The bacterial DUF433 domain-containing protein posed a mixed chemical problem: its site placed helical tryptophans and other hydrophobic residues beside a run of carboxylates, so an antibody had to cover greasy surface without stranding polar groups. All structures and binding effects described here were computed, not measured.

Target: MLFTRQCAVRESEVESMAQRTVLRLGQHVVSDPEICGGSPTVAGTRVPVRVISGWWKAGMTLDEIMDGYPHLKPEQVTAALTYYFENREEIEREIEANSEAQWRRLTPVVEVVA

Starting antibody Fv: VH: QVQLQESGPGLVKPSETLSLTCTVSGGSINSDYLEWGWIRQPPGKGLEWIGSIFGNGATYYNPSLKSRVTISVDTSKNQFSLKMNSMTAADTAVYYCARIMYAIGPDDTPSYRHIFYYWGQGTLVTVSS VL: QSALTQPPSVSGAPGQRVAISCTGSSANIGAGNYVHWYQQLPRTAPKLLIYGSTNRRSGVPDRFSGSQSGTSASLVITGLQPEDEADYFCQSYDSSLKAAVFGTGTKVTVL

In silico complex, binder last:
Amino acid sequence: MLFTRQCAVRESEVESMAQRTVLRLGQHVVSDPEICGGSPTVAGTRVPVRVISGWWKAGMTLDEIMDGYPHLKPEQVTAALTYYFENREEIEREIEANSEAQWRRLTPVVEVVA
Amino acid sequence: QVQLQESGPGLVKPSETLSLTCTVSGGSINSDYLEWGWIRQPPGKGLEWIGSIFGNGATYYNPSLKSRVTISVDTSKNQFSLKMNSMTAADTAVYYCARIMYAIGPDDTPSYRHIFYYWGQGTLVTVSS
Amino acid sequence: QSALTQPPSVSGAPGQRVAISCTGSSANIGAGNYVHWYQQLPRTAPKLLIYGSTNRRSGVPDRFSGSQSGTSASLVITGLQPEDEADYFCQSYDSSLKAAVFGTGTKVTVL
Repeated sequence: MLFTRQCAVRESEVESMAQRTVLRLGQHVVSDPEICGGSPTVAGTRVPVRVISGWWKAGMTLDEIMDGYPHLKPEQVTAALTYYFENREEIEREIEANSEAQWRRLTPVVEVVA
Repeated sequence: QVQLQESGPGLVKPSETLSLTCTVSGGSINSDYLEWGWIRQPPGKGLEWIGSIFGNGATYYNPSLKSRVTISVDTSKNQFSLKMNSMTAADTAVYYCARIMYAIGPDDTPSYRHIFYYWGQGTLVTVSS
Repeated sequence: QSALTQPPSVSGAPGQRVAISCTGSSANIGAGNYVHWYQQLPRTAPKLLIYGSTNRRSGVPDRFSGSQSGTSASLVITGLQPEDEADYFCQSYDSSLKAAVFGTGTKVTVL
């Protein structure tokens, strides 16, 4: 579930597939058919826009979202949120369709970690 | 921005039940993504995690306290609560509520866990006859 | 009762460097569990400084840094300022106790 449920591409194979079609959907936002089934993601990462949007909907501030993704830059997070605001219906459908899978992947664990 | 505030009695008699409530503002407790916790600190001493609850009601407790602790959520009031039975003088402490988070590590998994990100101001609970 | 052990106190003059150790065991830090650090000013709640052993919370000055090796972790404060005088706690997860565990605490005194 972790890497494969929405981003099921082995990285060595991704490097050899340079000719696949990656769609640029906005600044820092892409659709790569090999990552998360083509769902919008932050370019160069496996982080879906729907996940960042979910945190924002839960009431997280930009700083808090940044602390949840220490490898992302502010412009990447704000670009994901911009795409969400411009495409709410699309991203809301993705959030709903992935809600249980997201819960299982994000809850570390059932016992304050197992 | 999220803020947390503890409320409840400051004095509890030995053998009775402590009941505390944490009110969350600036964000919704009804999110499956968020974990909420209780921590206590005896005066002049260190911190002890008591337990946690997710917005969907799943609970996790410190095994050393599990037999006498219940944590619950009331989404209509945007609150979560702690009940601790059989209080003794050793339970005298400042009690904090907190929001617990995870962060995505370098392997692109939620490997940074149990991060007590936001804390309430704390409420002193004294157990005395 | 397996807590993370910290020195009771450390001190330094303004501008100096202090380091706070956090010694754990194979059940917590040594199991690969990350370390978080909290600052507690007098009569206030703890405040997260460092998470995942090395990441600063947004808004925390660069003079705070963390590291982890083996069964131990360290918080370093460089350029010590008067406002850094506080108690500091490390925290991890203990796989044997199945609980989040906090260190014994270190009081930093600015001379």

Numbering is sequential along each chain, and antibody residues are marked heavy or light.

## Mutant 1

Heavy tyrosine 118 was changed to aspartate and light serine 58 to proline. The tyrosine had hydrogen-bonded to target Glu64, and the serine to target Asp63 and Asp67. The mutant ranked far worse than the parent sequence, meaning the best design so far, and was dropped. No reliable complex emerged. Aspartate may have repelled the acidic patch, while proline lacks a backbone NH to donate.

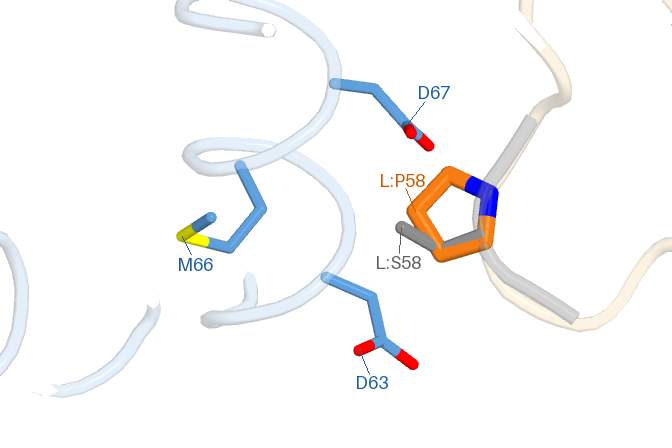
Light serine 58 to proline near target Asp63 and Asp67, with the old side chain gray, the new orange and target residues blue. Throughout, dashed lines are the polar contacts of just the one model drawn; the text goes by what most predictions agree on, which may be fewer bonds.

## Mutant 2

Heavy tyrosine 60, against target Val110, became threonine, and heavy tyrosine 117, hydrogen-bonded to target Asp67, became leucine. The pair was predicted to impair binding severely. The antibody could not be placed with confidence; leucine's lack of a hydroxyl was one possible cause.

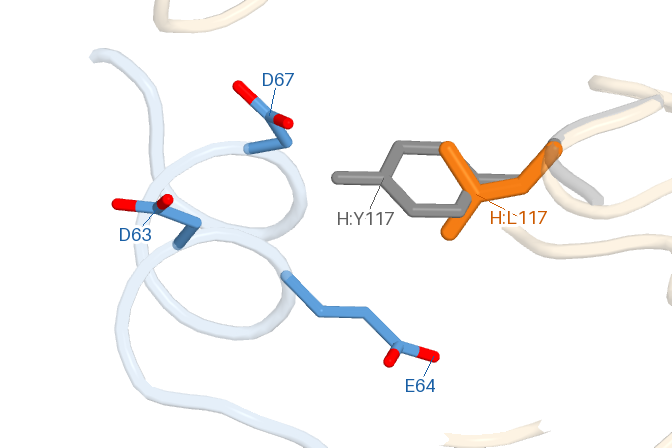
Heavy tyrosine 117 to leucine near target Glu64 and Asp67.

## Mutant 3

Heavy glycine 105 to histidine and heavy proline 106 to leucine replaced residues that only grazed target His71. This mutant ranked far worse, with no dependable binding geometry. Such faint contacts did not explain the loss, though the shape of CDR-H3 may have suffered.

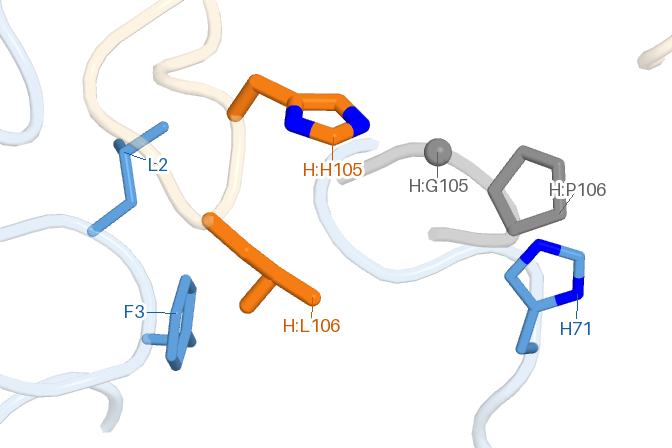
Heavy glycine 105 to histidine and proline 106 to leucine near target Leu2, Phe3 and His71.

## Mutant 4

Light arginine 57, brushing target Asp67, became tyrosine, and light tyrosine 93, against target Val113, became phenylalanine. A much worse ranking followed. The complex was too uncertain to reveal why.

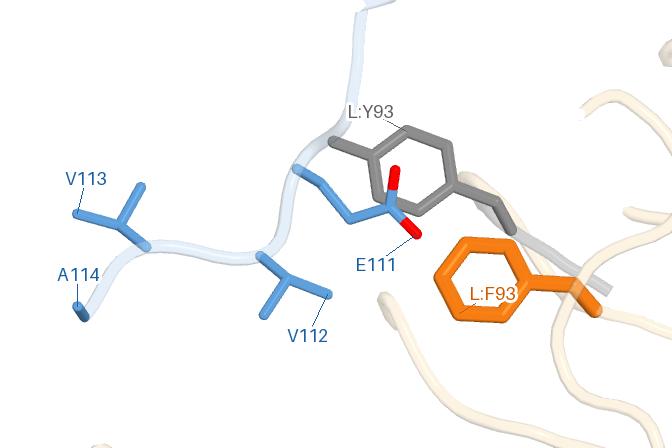
Light tyrosine 93 to phenylalanine near target Val112 and Val113.

## Mutant 5

Heavy isoleucine 104 was changed to phenylalanine. It had touched target Tyr69 and shared a backbone hydrogen bond with target Gly68. The change was predicted to improve binding, and this became the parent sequence.

Heavy Phe104 kept those contacts and also reached target Trp55, Arg105 and Leu106, probably filling a hydrophobic recess more completely, while its backbone bonded to target His71. The antibody shifted, adding hydrogen bonds from heavy Asp32, Tyr102 and Pro106 to target Ser99, Leu106 and Arg46, respectively.

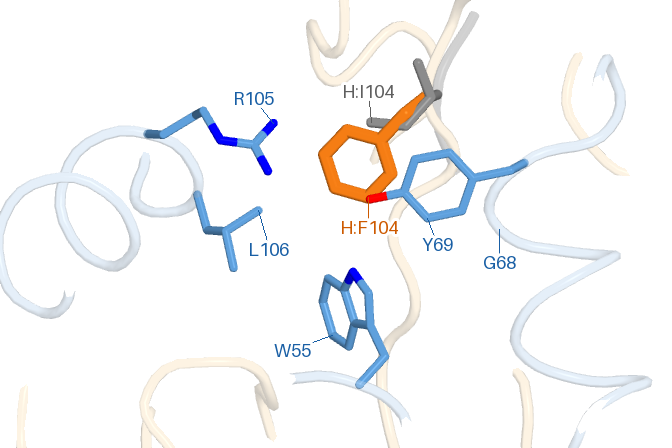
Heavy isoleucine 104 to phenylalanine among target Trp55, Tyr69, Arg105 and Leu106.

## Mutant 6

Heavy leucine 34, against target Trp55 and Ala58, became lysine; heavy proline 106, contacting target Arg46 and His71, became tyrosine. The mutant ranked far worse than its parent and yielded no credible complex. A charge on hydrophobic surface or a bulky ring in the loop could have been responsible.

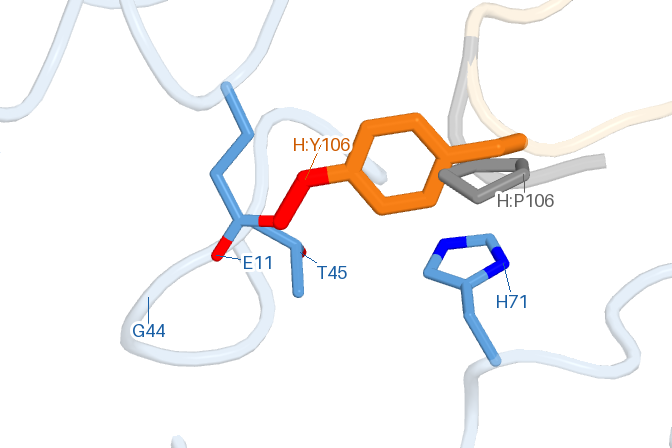
Heavy proline 106 to tyrosine near target Thr45 and His71.

## Mutant 7

Heavy methionine 101, resting on target Asp67, became arginine, and heavy tyrosine 112, skimming target Pro70, became aspartate. Together they were predicted to impair binding. The arginine touched target Met60 and bonded to the backbone of target Glu64, the aspartate made no lasting contact, and heavy Asp32 lost its hydrogen bond. Without a salt bridge, the arginine perhaps failed to repay its desolvation.

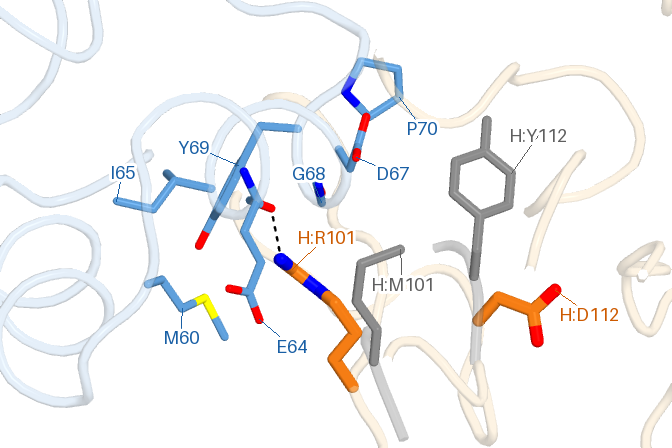
Heavy methionine 101 to arginine and tyrosine 112 to aspartate near target Met60, Glu64, Asp67 and Pro70.

## Mutant 8

Heavy leucine 34, on target Trp55 and Ala58, became arginine, and heavy aspartate 108, salt-bridged to target Arg105, became leucine. The ranking was far worse. The antibody docked differently, pairing the arginine with target Asp67 and laying the new leucine on target Pro48 and Val51. These contacts apparently did not replace the original packing and salt bridge.

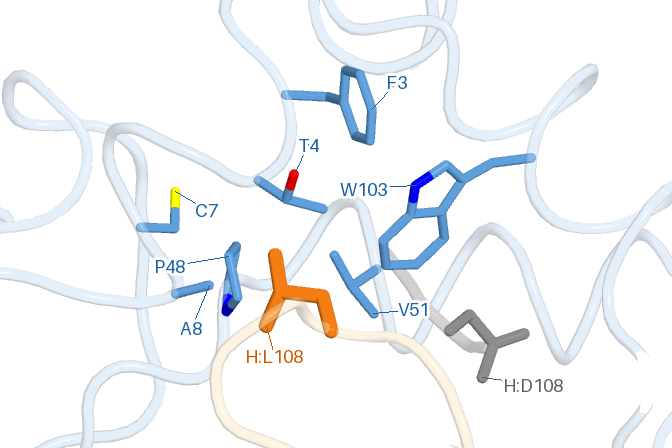
Heavy aspartate 108 to leucine near target Pro48 and Val51.

## Mutant 9

Heavy aspartate 107, just reaching target Arg46, became asparagine, and heavy tyrosine 117, on target Glu64 and Asp67, became tryptophan. Predicted binding was greatly impaired, and the docking was unresolved. Tryptophan, like leucine earlier, may have failed to reproduce tyrosine's fit and hydrogen bond.

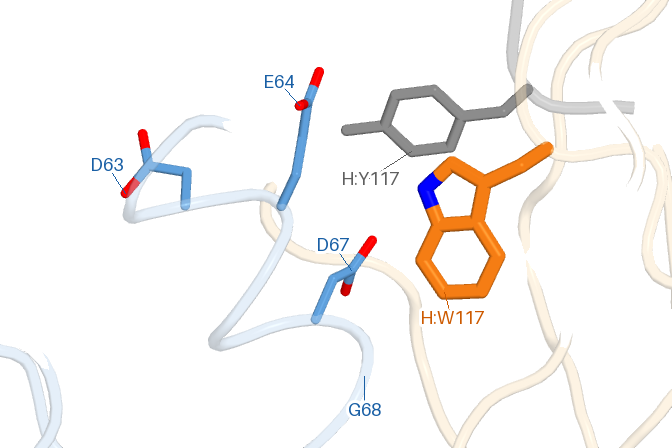
Heavy tyrosine 117 to tryptophan near target Glu64 and Asp67.

## Mutant 10

Heavy aspartate 107 to glutamate accompanied heavy aspartate 108 to phenylalanine. The first had grazed target Arg46; the second had engaged target Val47, Pro48 and Arg105. This mutant ranked worse. The glutamate found no stable partner, the ring only brushed target Arg46 and Val47, and heavy Phe104 left target Trp55. Losing the salt bridge plausibly loosened the loop.

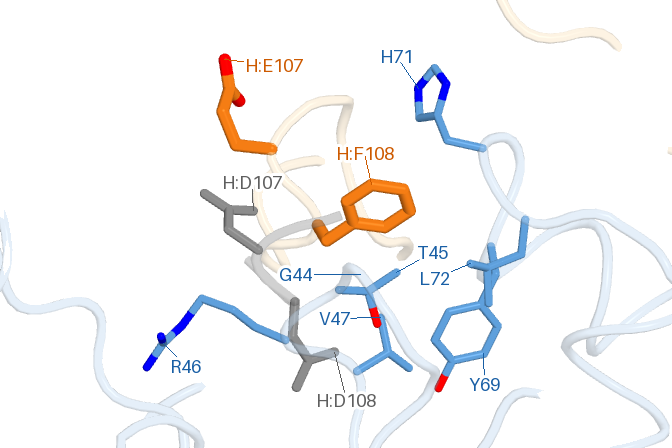
Heavy aspartate 107 to glutamate and aspartate 108 to phenylalanine near target Arg46 and Val47.

## Mutant 11

Heavy tyrosine 33, against target Gly54, Trp55 and Gln102, became leucine; heavy tyrosine 102, bonded to the backbone of target Leu106, became glutamate. The mutant ranked better and replaced the parent sequence.

The leucine lay against target Trp55 and Leu106. The glutamate still touched target Leu106 but without the hydrogen bond, and heavy Asp32 lost its bond too. A snugger hydrophobic fit may have outweighed these losses, although neither change was tested alone.

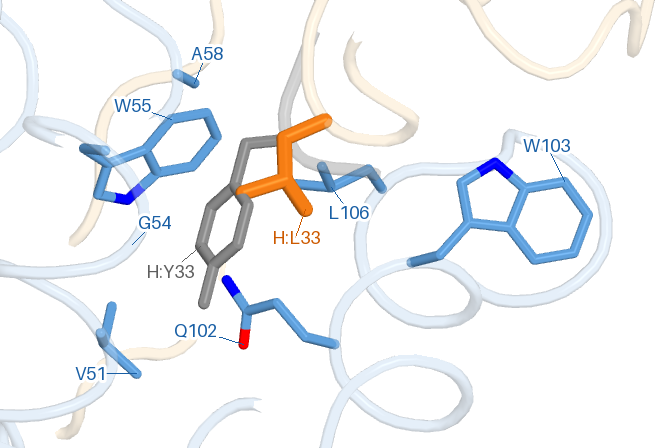
Heavy tyrosine 33 to leucine near target Trp55, Gln102 and Leu106.

## Mutant 12

Heavy proline 106, contacting target Arg46 and His71, became aspartate, and light asparagine 55, on target Pro70, became tyrosine. The combination was predicted to impair binding. The aspartate kept the backbone bond to target Arg46 and touched target Thr45, while the tyrosine added a hydrogen bond to target His71. The antibody shifted, but the contacts offered no clear explanation.

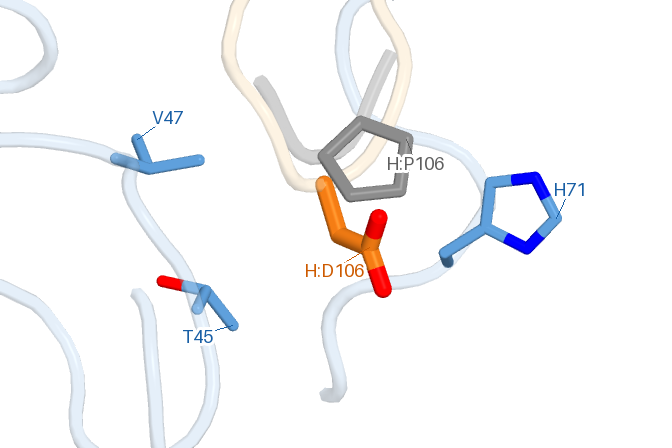
Heavy proline 106 to aspartate near target Thr45, Val47 and His71.

## Mutant 13

Heavy phenylalanine 104, nestled among target Trp55, Tyr69, Arg105 and Leu106, was changed to glycine. This single change ranked far worse. Glycine retained only the backbone bond to target Gly68, the antibody moved, and heavy Asp108 lost contact with target Pro48 and its hydrogen bond to target Tyr69. The ring appeared to anchor the surrounding loop.

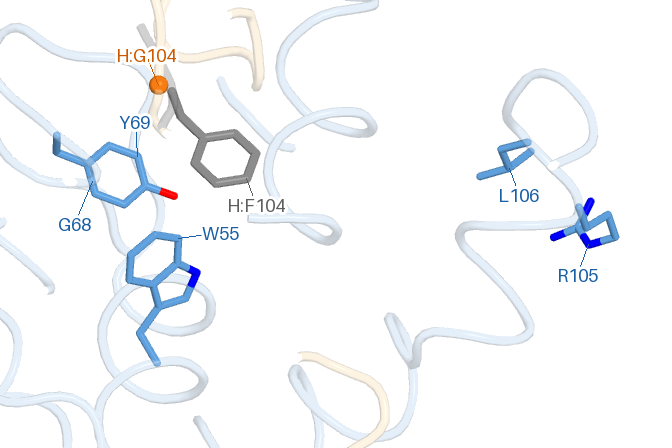
Heavy phenylalanine 104 to glycine among target Trp55, Gly68, Tyr69 and Leu106.

## Mutant 14

Heavy proline 106, at target Arg46 and His71, became aspartate, and heavy serine 111, without a persistent target contact, became leucine. The mutant ranked better, and both changes were kept. The aspartate preserved both contacts and added target Thr45, whereas the leucine found no steady partner. Since mutant 12 shared the aspartate, the companion change presumably mattered: light Tyr55 may have hurt, or heavy Leu111 may have steadied the loop.

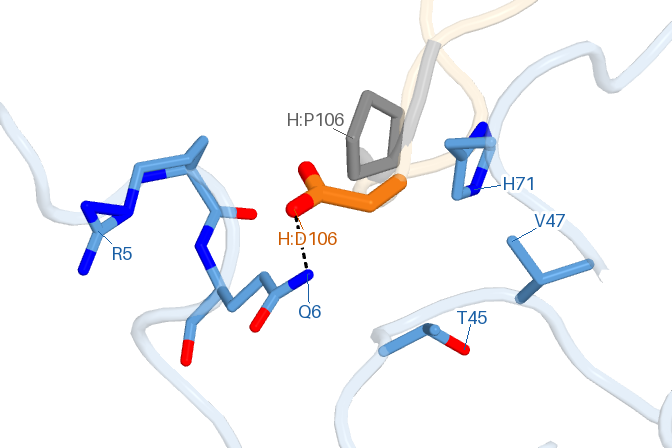
Heavy proline 106 to aspartate near target Arg5, Thr45 and His71.

## Resulting design

Mutant 14 was best overall and ranked far better than the start, with a confidently modelled interface. It carried heavy Leu33, Glu102, Phe104, Asp106 and Leu111.

Final sequence: VH: QVQLQESGPGLVKPSETLSLTCTVSGGSINSDLLEWGWIRQPPGKGLEWIGSIFGNGATYYNPSLKSRVTISVDTSKNQFSLKMNSMTAADTAVYYCARIMEAFGDDDTPLYRHIFYYWGQGTLVTVSS VL: QSALTQPPSVSGAPGQRVAISCTGSSANIGAGNYVHWYQQLPRTAPKLLIYGSTNRRSGVPDRFSGSQSGTSASLVITGLQPEDEADYFCQSYDSSLKAAVFGTGTKVTVL

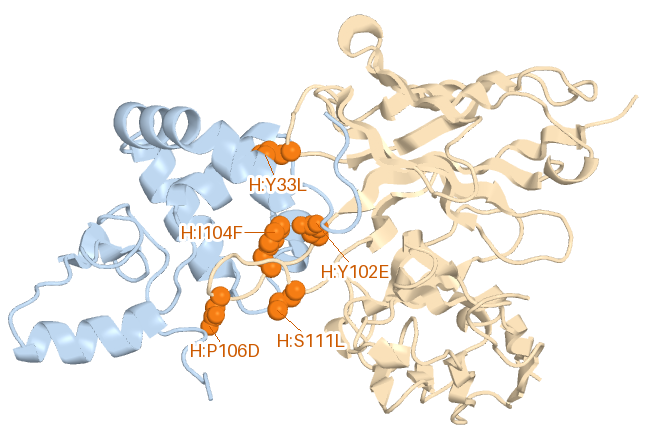
The final complex, with target pale blue, antibody pale orange and side chains differing from the start as orange spheres.

The predictions most clearly favored a large hydrophobic ring at heavy 104, against target Trp55, Tyr69 and Leu106. On the less direct evidence of paired changes, they favored leucines at heavy 33 and 34 around target Ala58, and aspartate at heavy 108 opposite target Arg105. Heavy 106 accepted proline or, depending on context, aspartate.

At target Glu64 and Asp67, the preferred designs kept hydrogen-bond donors in heavy Tyr117, heavy Tyr118 and light Ser58, plus a salt bridge from heavy Arg99, which was never varied. The predictions disfavored designs that replaced those donors, put positive charge at heavy 34, made heavy 108 hydrophobic or stripped the side chain from heavy 104.